Q: A loop cysteine of this Acidobacteriota ferredoxin lies against two helices of an 86-residue minibinder. What surrounds it?

The target is: MPFVITDPCIGTKDTACVDVCPVDCIHPRKDAPEFEAATMLYIHPEECIDCGACVPACPVTAIYDSVDSVPSSQKDLIEANQVYRNGDAAAMAAAEAIVQAHIGARADLMQLDPNERQAAH

The starting binder is: PYSPARAERLTNRVAELIPSPRDRRDVRAAIRMAERARSPREYIAAMARLRFTLRRVERRMKSGEEERELRARARTLMRHVRLAHQ

In silico complex, binder last:
Amino acid sequence: MPFVITDPCIGTKDTACVDVCPVDCIHPRKDAPEFEAATMLYIHPEECIDCGACVPACPVTAIYDSVDSVPSSQKDLIEANQVYRNGDAAAMAAAEAIVQAHIGARADLMQLDPNERQAAH
Amino acid sequence: PYSPARAERLTNRVAELIPSPRDRRDVRAAIRMAERARSPREYIAAMARLRFTLRRVERRMKSGEEERELRARARTLMRHVRLAHQ
Repeated sequence: MPFVITDPCIGTKDTACVDVCPVDCIHPRKDAPEFEAATMLYIHPEECIDCGACVPACPVTAIYDSVDSVPSSQKDLIEANQVYRNGDAAAMAAAEAIVQAHIGARADLMQLDPNERQAAH
Repeated sequence: PYSPARAERLTNRVAELIPSPRDRRDVRAAIRMAERARSPREYIAAMARLRFTLRRVERRMKSGEEERELRARARTLMRHVRLAHQ
């Protein structure tokens, strides 16, 4: 059951989750060339070892510990985590397209701060 | 449910893939710290120790297959360790 980063990460990209990941499965890292262009951070579902440390580390509560726990209004972002591969232009573009579609569908929420968006979902 | 005996067996399964006695000791220490954590902050600190050691272990691995097996065993272990905090 993969961990998933969701809507409150959009435009936040705090990276506390990256720093605590024991296997470096969360991307892009702050020092990576891809960081500035990425709209959010992504968890590689197959590399994750299910330690759970990223959940309390996220200051905006953007991370869920299973696909089933993701609110219905954010289930579109599950695929973004599943397809994103840092350094792979096609995979990054595919994930970005999903995130941009989400932003368009949730335009009413995008002006809220990340914690207000988290609460709205 | 959480079982310290099972956690020890699962830790041994991970340690079997780690040739360095020092690295094995460091993994065990990080897991004990994670098991005993009384707060999210303490748990995160344990994962930082694990990260440092696992990076060292993975740098010495000679194939992607070894790395995948280490992560699979670590996943089983971490799923069990998390039960200590429910």

A: That is the target's Cys51, on a nonpolar patch with Val20, Pro22, Val23 and Ile49, bordered by acidic Asp24, Glu47, Asp50 and Asp65. The binder meets it with helices 3 and 4. All structures and binding effects here are computed estimates, untested by experiment. Each candidate carries substitutions in the parent, the best binder so far, and is compared with it.

Q: After Ile44Glu and Arg51Tyr, does the binder bind more or less avidly?

A: Far less avidly, the prediction says. Ile44 rests on the target's Val20 and Ala57, while Arg51 forms a salt bridge with its Asp24. The candidate has no reliable placement. A carboxylate on nonpolar surface and a lost charge pair could each contribute.

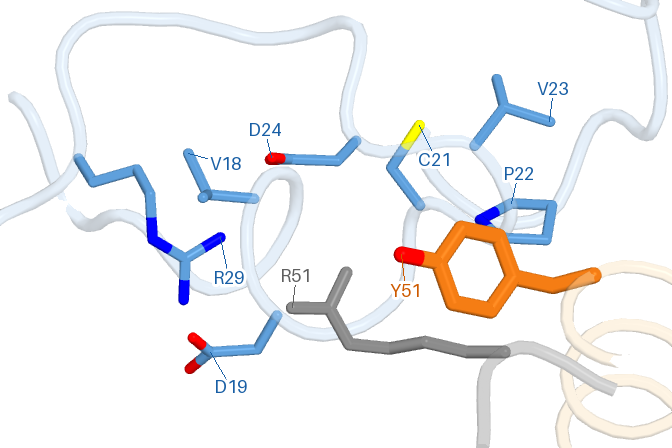
Arg51Tyr is shown with the old side chain gray, the new one orange, and target residues, including Pro22 and Asp24, blue. Dashes in these pictures mark polar contacts in a single prediction; some don't hold up in repeat predictions, and the text doesn't count them.

Q: I need a binder at least as good as the parent. Does Pro40Phe with Arg82Glu clear that bar?

A: No, it is predicted to fall far short. Pro40 touches the target's Pro56, and Arg82 pairs with its Asp65. Charge reversal may repel that aspartate, but no trustworthy complex emerges, and the bulky phenylalanine could also matter.

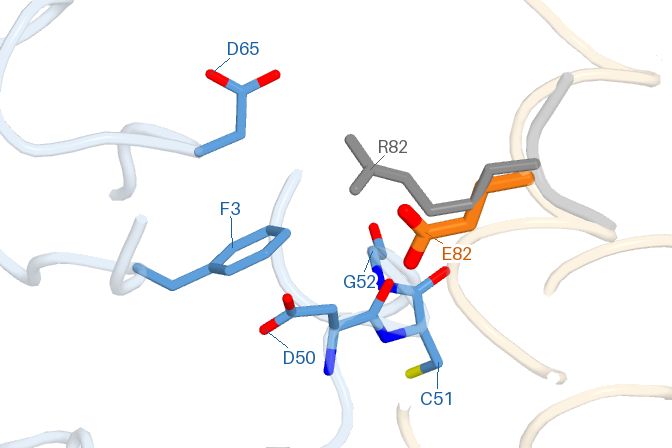
Arg82Glu is overlaid on the parent's pose near target Asp50, Cys51 and Asp65.

Q: How does Ala74Met fare against the parent?

A: Better in the prediction, so it becomes the parent. Both side chains contact the target's Ile49 from helix 4, but the longer methionine probably covers it more fully. The binder's Arg51 also shifts its hydrogen bonding from the backbone of target Cys21 to those of Val18 and Asp19.

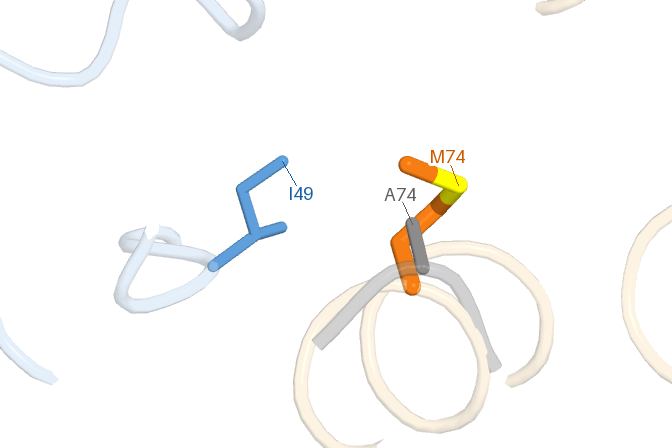
Ala74Met appears beside target Ile49.

Q: Is binding more or less avid after Arg51Glu?

A: Far less avid, as modelled. This helix 3 arginine bonds to the target's backbone and pairs with its Asp24. With glutamate, the binder cannot be placed confidently, plausibly because acid now faces acid and the hydrogen bond donor is gone.

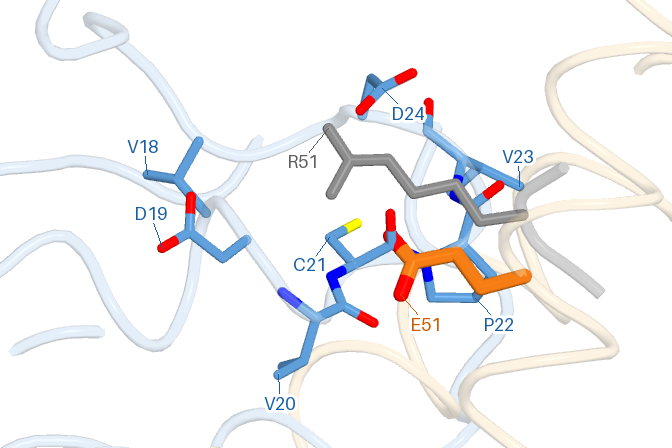
Arg51Glu is overlaid on the parent's pose near target Val18, Asp19 and Asp24.

Q: Does Tyr43Ile with Arg51Leu at least match the parent?

A: No, its predicted binding is far weaker. Ile43 keeps the tyrosine's contact with target Ala53 but loses Cys51. Leu51 still touches target Pro22, without arginine's hydrogen bonds or salt bridge. This pair alone cannot show which loss matters more.

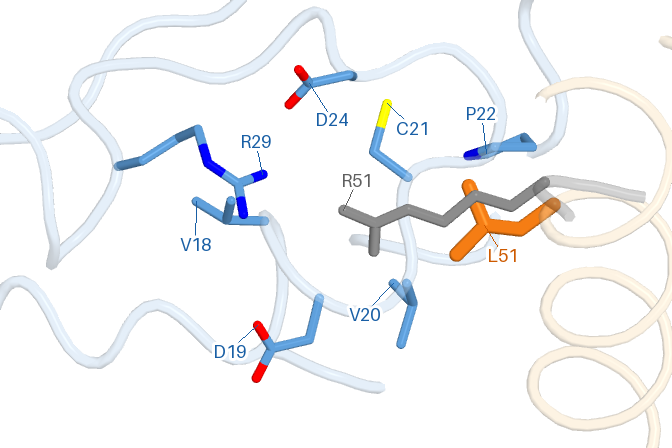
Arg51Leu is shown with target Asp19, Pro22 and Asp24.

Q: How does Arg75Lys fare?

A: About equally, by the estimate, so the parent stays. On helix 4, lysine retains the packing against target Ile49 and Asp50 and the hydrogen bond to the Cys48 backbone. Arginine's additional bond to target Glu46 seems dispensable.

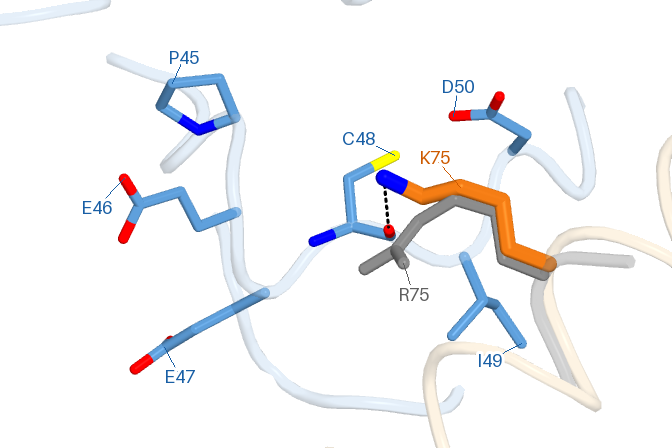
Arg75Lys sits beside target Glu46, Cys48, Ile49 and Asp50.

Q: With Tyr43Ile alone, is binding tighter or looser?

A: Far looser, as predicted. Tyrosine lies against target Cys51 and hydrogen bonds to its backbone, whereas isoleucine reaches only Ala53. The ring's reach and its hydroxyl both appear suited to this spot, and their loss could suffice to explain the earlier pairing with Arg51Leu.

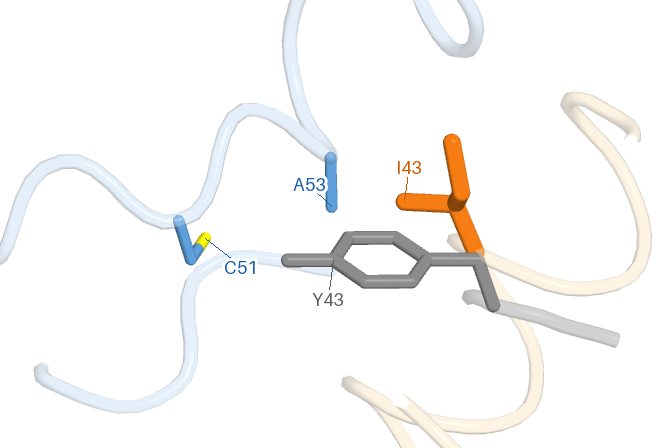
Tyr43Ile is shown with target Cys51 and Ala53.

Q: Is Leu54Ala at least as good as the parent?

A: No, it is computed to be far worse. Leu54 only grazes target Pro22 and Val23, yet the alanine candidate has no dependable pose. The contacts don't explain this; perhaps leucine supports the binder's own fold.

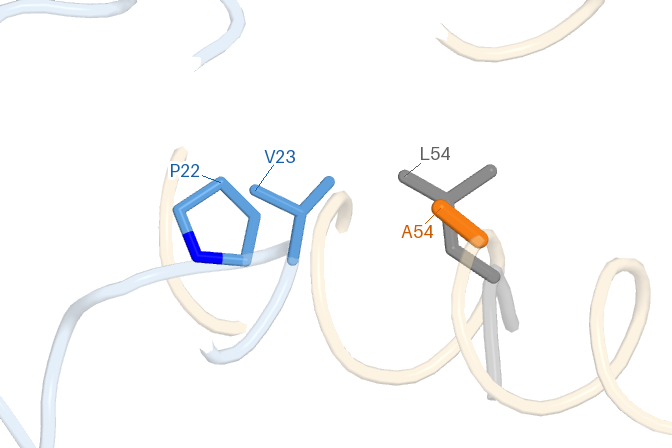
Leu54Ala is overlaid on the parent's pose near target Pro22 and Val23.

Q: How does Met78Ile compare?

A: It fares far worse in the prediction. Met78 spans target Ile49 and Cys51, while isoleucine keeps only Cys51, and the binder's Met74 loses Ile49 too. A shorter, branched side chain seems a poor fit here despite being nonpolar.

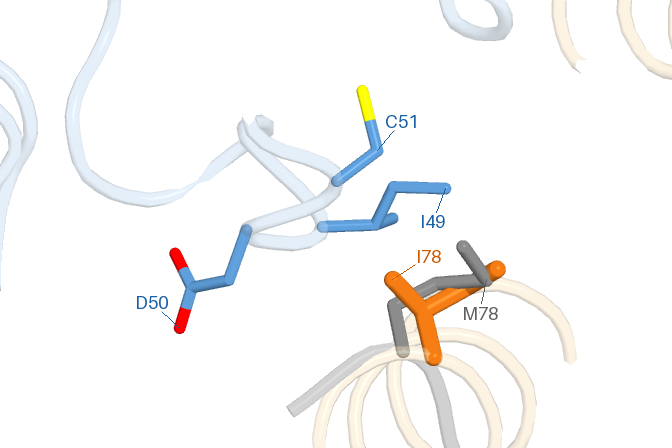
Met78Ile lies near target Ile49, Asp50 and Cys51.

Q: Does Thr76Ile make binding more or less avid?

A: Apparently neither; predicted binding looks unchanged, and the substitution is not kept. Although position 76 is on helix 4, neither side chain makes lasting contact with the target.

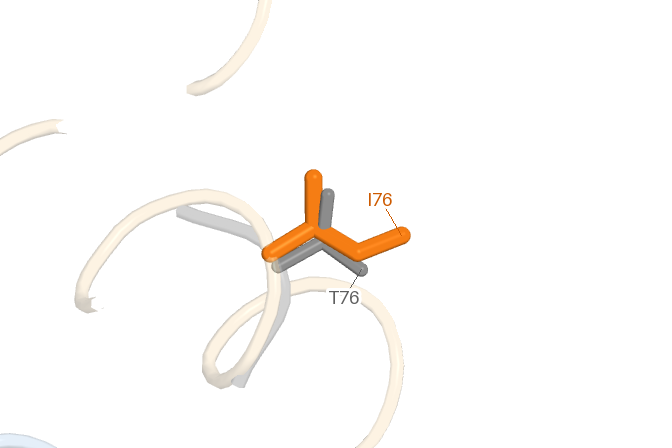
Thr76Ile is shown with no target residue near enough to draw.

Q: Does Arg55Tyr meet the parent's standard?

A: Yes, it is expected to match the parent, which stays. Tyrosine gives up a salt bridge to target Asp24, but also removes a positive charge near target Arg29. Those effects may offset each other.

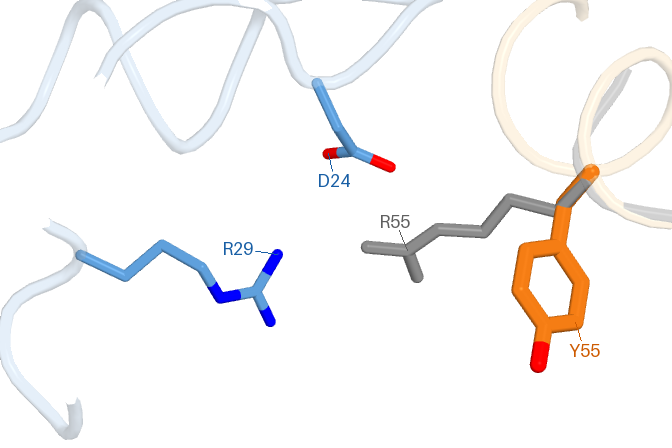
Arg55Tyr appears with target Asp24 and Arg29.

Q: Could you describe how Arg75Trp with Met78Leu fares?

A: Far worse, as computed. In the parent, Arg75 bonds to the backbone of target Glu46 and Cys48, and Met78 covers Ile49 and Cys51. The candidate's position is uncertain. Tryptophan's bulk or leucine's shorter reach might disturb the fit along that loop.

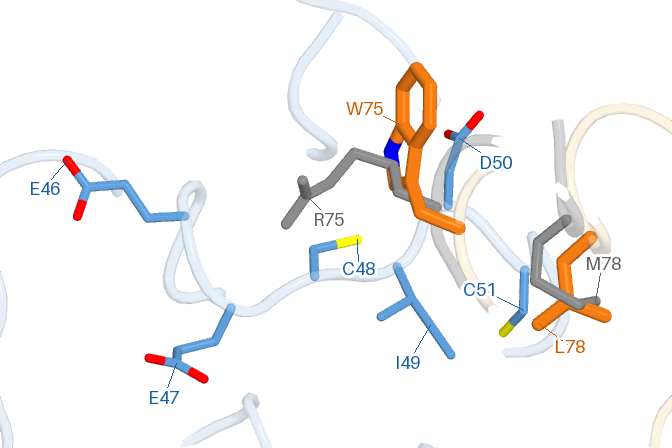
Arg75Trp and Met78Leu are shown along target residues Glu46 through Cys51.

Q: After Arg51Val and Arg71Met, does the binder hold more or less avidly?

A: Far less avidly, the model suggests. Val51 touches target Asp19, Val20 and Cys21 but cannot pair with Asp24. Met71 keeps target Val23 but loses Ile49 and the salt bridge to Glu47. Both also forfeit backbone hydrogen bonds, so either could be responsible.

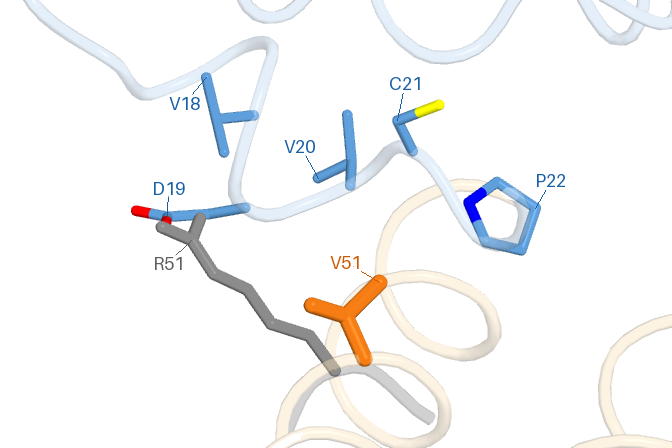
Arg51Val is shown near target Asp19, Val20 and Cys21, with the parent overlaid on the candidate's pose.

Q: Does Ala48Val with Arg51Lys clear the parent's bar?

A: Yes, it is predicted to surpass it, and both substitutions carry forward. Val48 reaches target Val20, where alanine makes no steady contact. Lys51 keeps the Asp24 salt bridge and bonds to the backbone of target Val18 and Cys21, while the binder's Ile44 gains target Pro56. Added packing with the charge preserved is a plausible reason, though neither substitution can be credited separately.

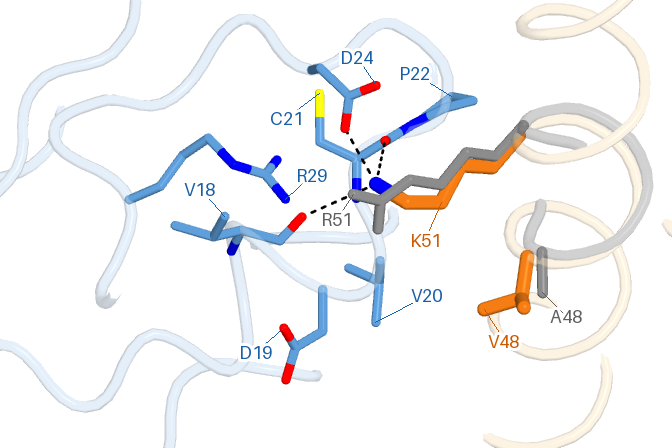
Arg51Lys and Ala48Val appear with target Val18, Val20, Cys21 and Asp24.

Q: How does Ile44Lys fare against this parent?

A: Worse, by the prediction. Isoleucine covers target Val20, Pro56 and Ala57; lysine holds only Val20, which the binder's Val48 no longer touches. This nonpolar patch probably suits an uncharged side chain.

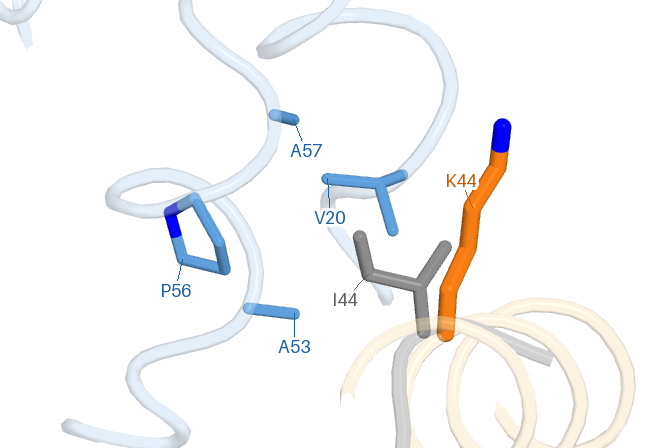
Ile44Lys sits near target Val20, Pro56 and Ala57.

Q: Do Pro40Ile and Lys51Tyr strengthen or weaken binding?

A: They are predicted to weaken it greatly. The parent's Pro40 meets target Pro56 and its Lys51 pairs with Asp24, but the candidate has no credible bound arrangement. Losing the charge at 51 fits the earlier results, although replacing proline may contribute.

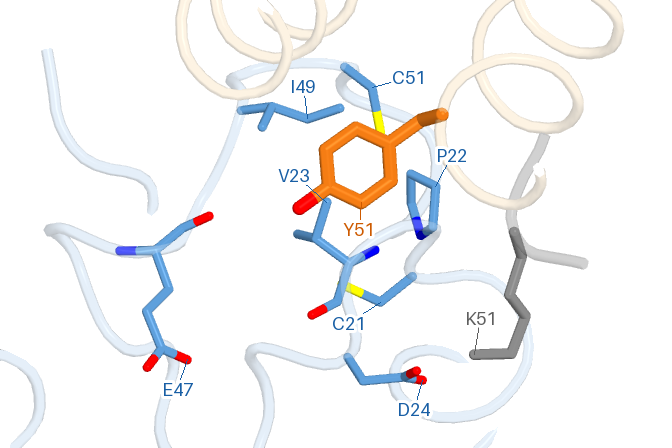
Lys51Tyr is overlaid on the parent's pose near target Cys21, Pro22 and Asp24.

Q: Is Leu50Pro with Arg82Pro at least the parent's equal?

A: No, it falls far short in the model. Leu50 touches target Pro22, and Arg82 engages target Asp50, Cys51 and Asp65; the prolines keep none of this. Lacking a backbone amide hydrogen, proline may also distort either helix.

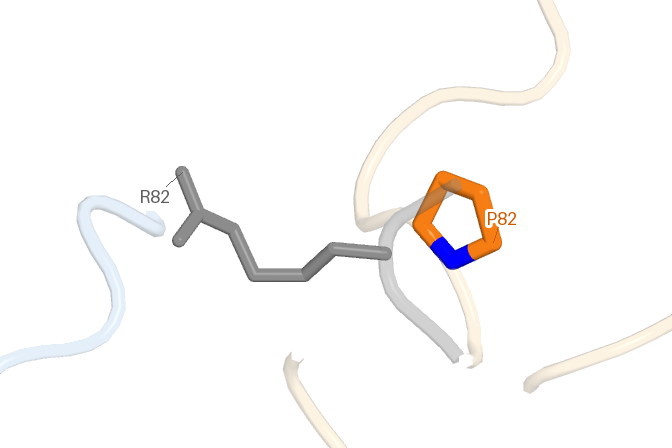
Arg82Pro is shown with the parent overlaid on the candidate's pose and no target residue close enough to draw.

Q: Briefly, how does Glu58Arg fare?

A: Better, as predicted, and it becomes the parent. Glutamate at this helix 3 position has no stable target contact, whereas arginine lies against target Val23 and pairs with Asp24. Its length and charge seem to suit that acidic edge. The binder's Leu54 also settles onto target Pro22, though its Arg71 loses the Glu47 salt bridge and its packing on Val23.

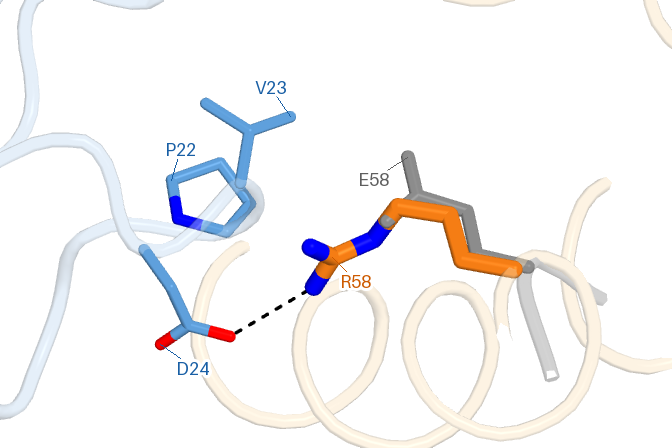
Glu58Arg appears beside target Pro22, Val23 and Asp24.

Q: After Met47Arg, is binding more or less avid?

A: Far less avid, according to the prediction. Arginine keeps methionine's contacts with target Cys51 and Ala53, adding Pro22 and a hydrogen bond to the Cys51 backbone. However, the binder's Tyr43 shifts off Cys51, its Pro40 off Pro56 and its Leu54 off Pro22. Burying a charge and displacing neighbours may cost more than the new contacts repay.

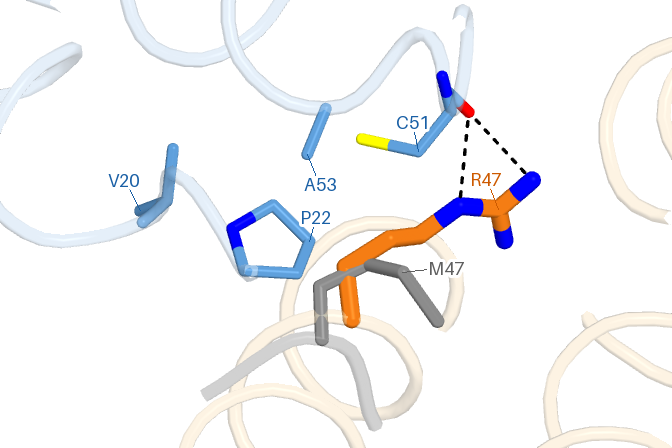
Met47Arg is shown among target Pro22, Cys51 and Ala53.

Q: Which design is best overall?

A: The one carrying Ala48Val, Arg51Lys, Glu58Arg and Ala74Met. Its predicted binding is far better than the starting binder's, and its interface is modelled with confidence.

Its sequence is: PYSPARAERLTNRVAELIPSPRDRRDVRAAIRMAERARSPREYIAAMVRLKFTLRRVRRRMKSGEEERELRARMRTLMRHVRLAHQ

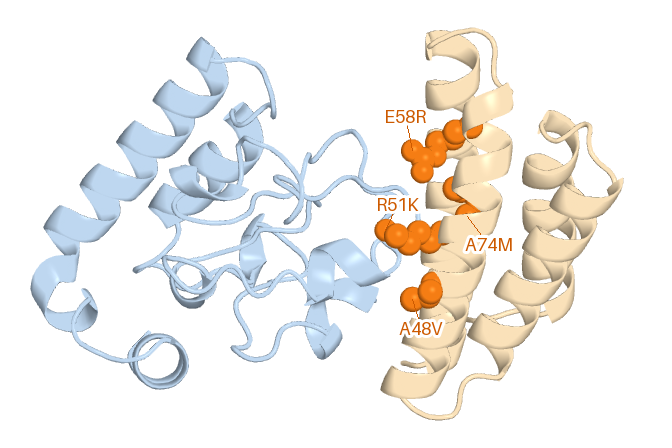
The whole final complex shows the target pale blue and the binder pale orange, with side chains that differ from the start as orange spheres.

Q: What does this target want from a binder?

A: The predictions favor a closely fitted nonpolar centre. Binder Tyr43, Met47 and Met78 surround target Cys51, with the tyrosine also bonding to its backbone, and Met74 joins Met78 on target Ile49. Binder Ile44 and Val48 cover target Val20, while Leu50 and Leu54 meet target Pro22.

Around that centre, they favor long, positive side chains. Binder position 51 suits lysine or arginine, which reach both target Asp24 and the nearby backbone, and Arg58 engages the same aspartate. On helix 4, Arg71, Arg79 and Arg82 face target Glu47, Asp50 and Asp65, though their separate contributions are unresolved. Position 75 accepts arginine or lysine, and positions 55 and 76 show some tolerance.

The predictions argue against an acid at binder position 51, charge at 44 or 47, isoleucine at 43 or 78, alanine at 54 and, less certainly, proline at 50 or 82.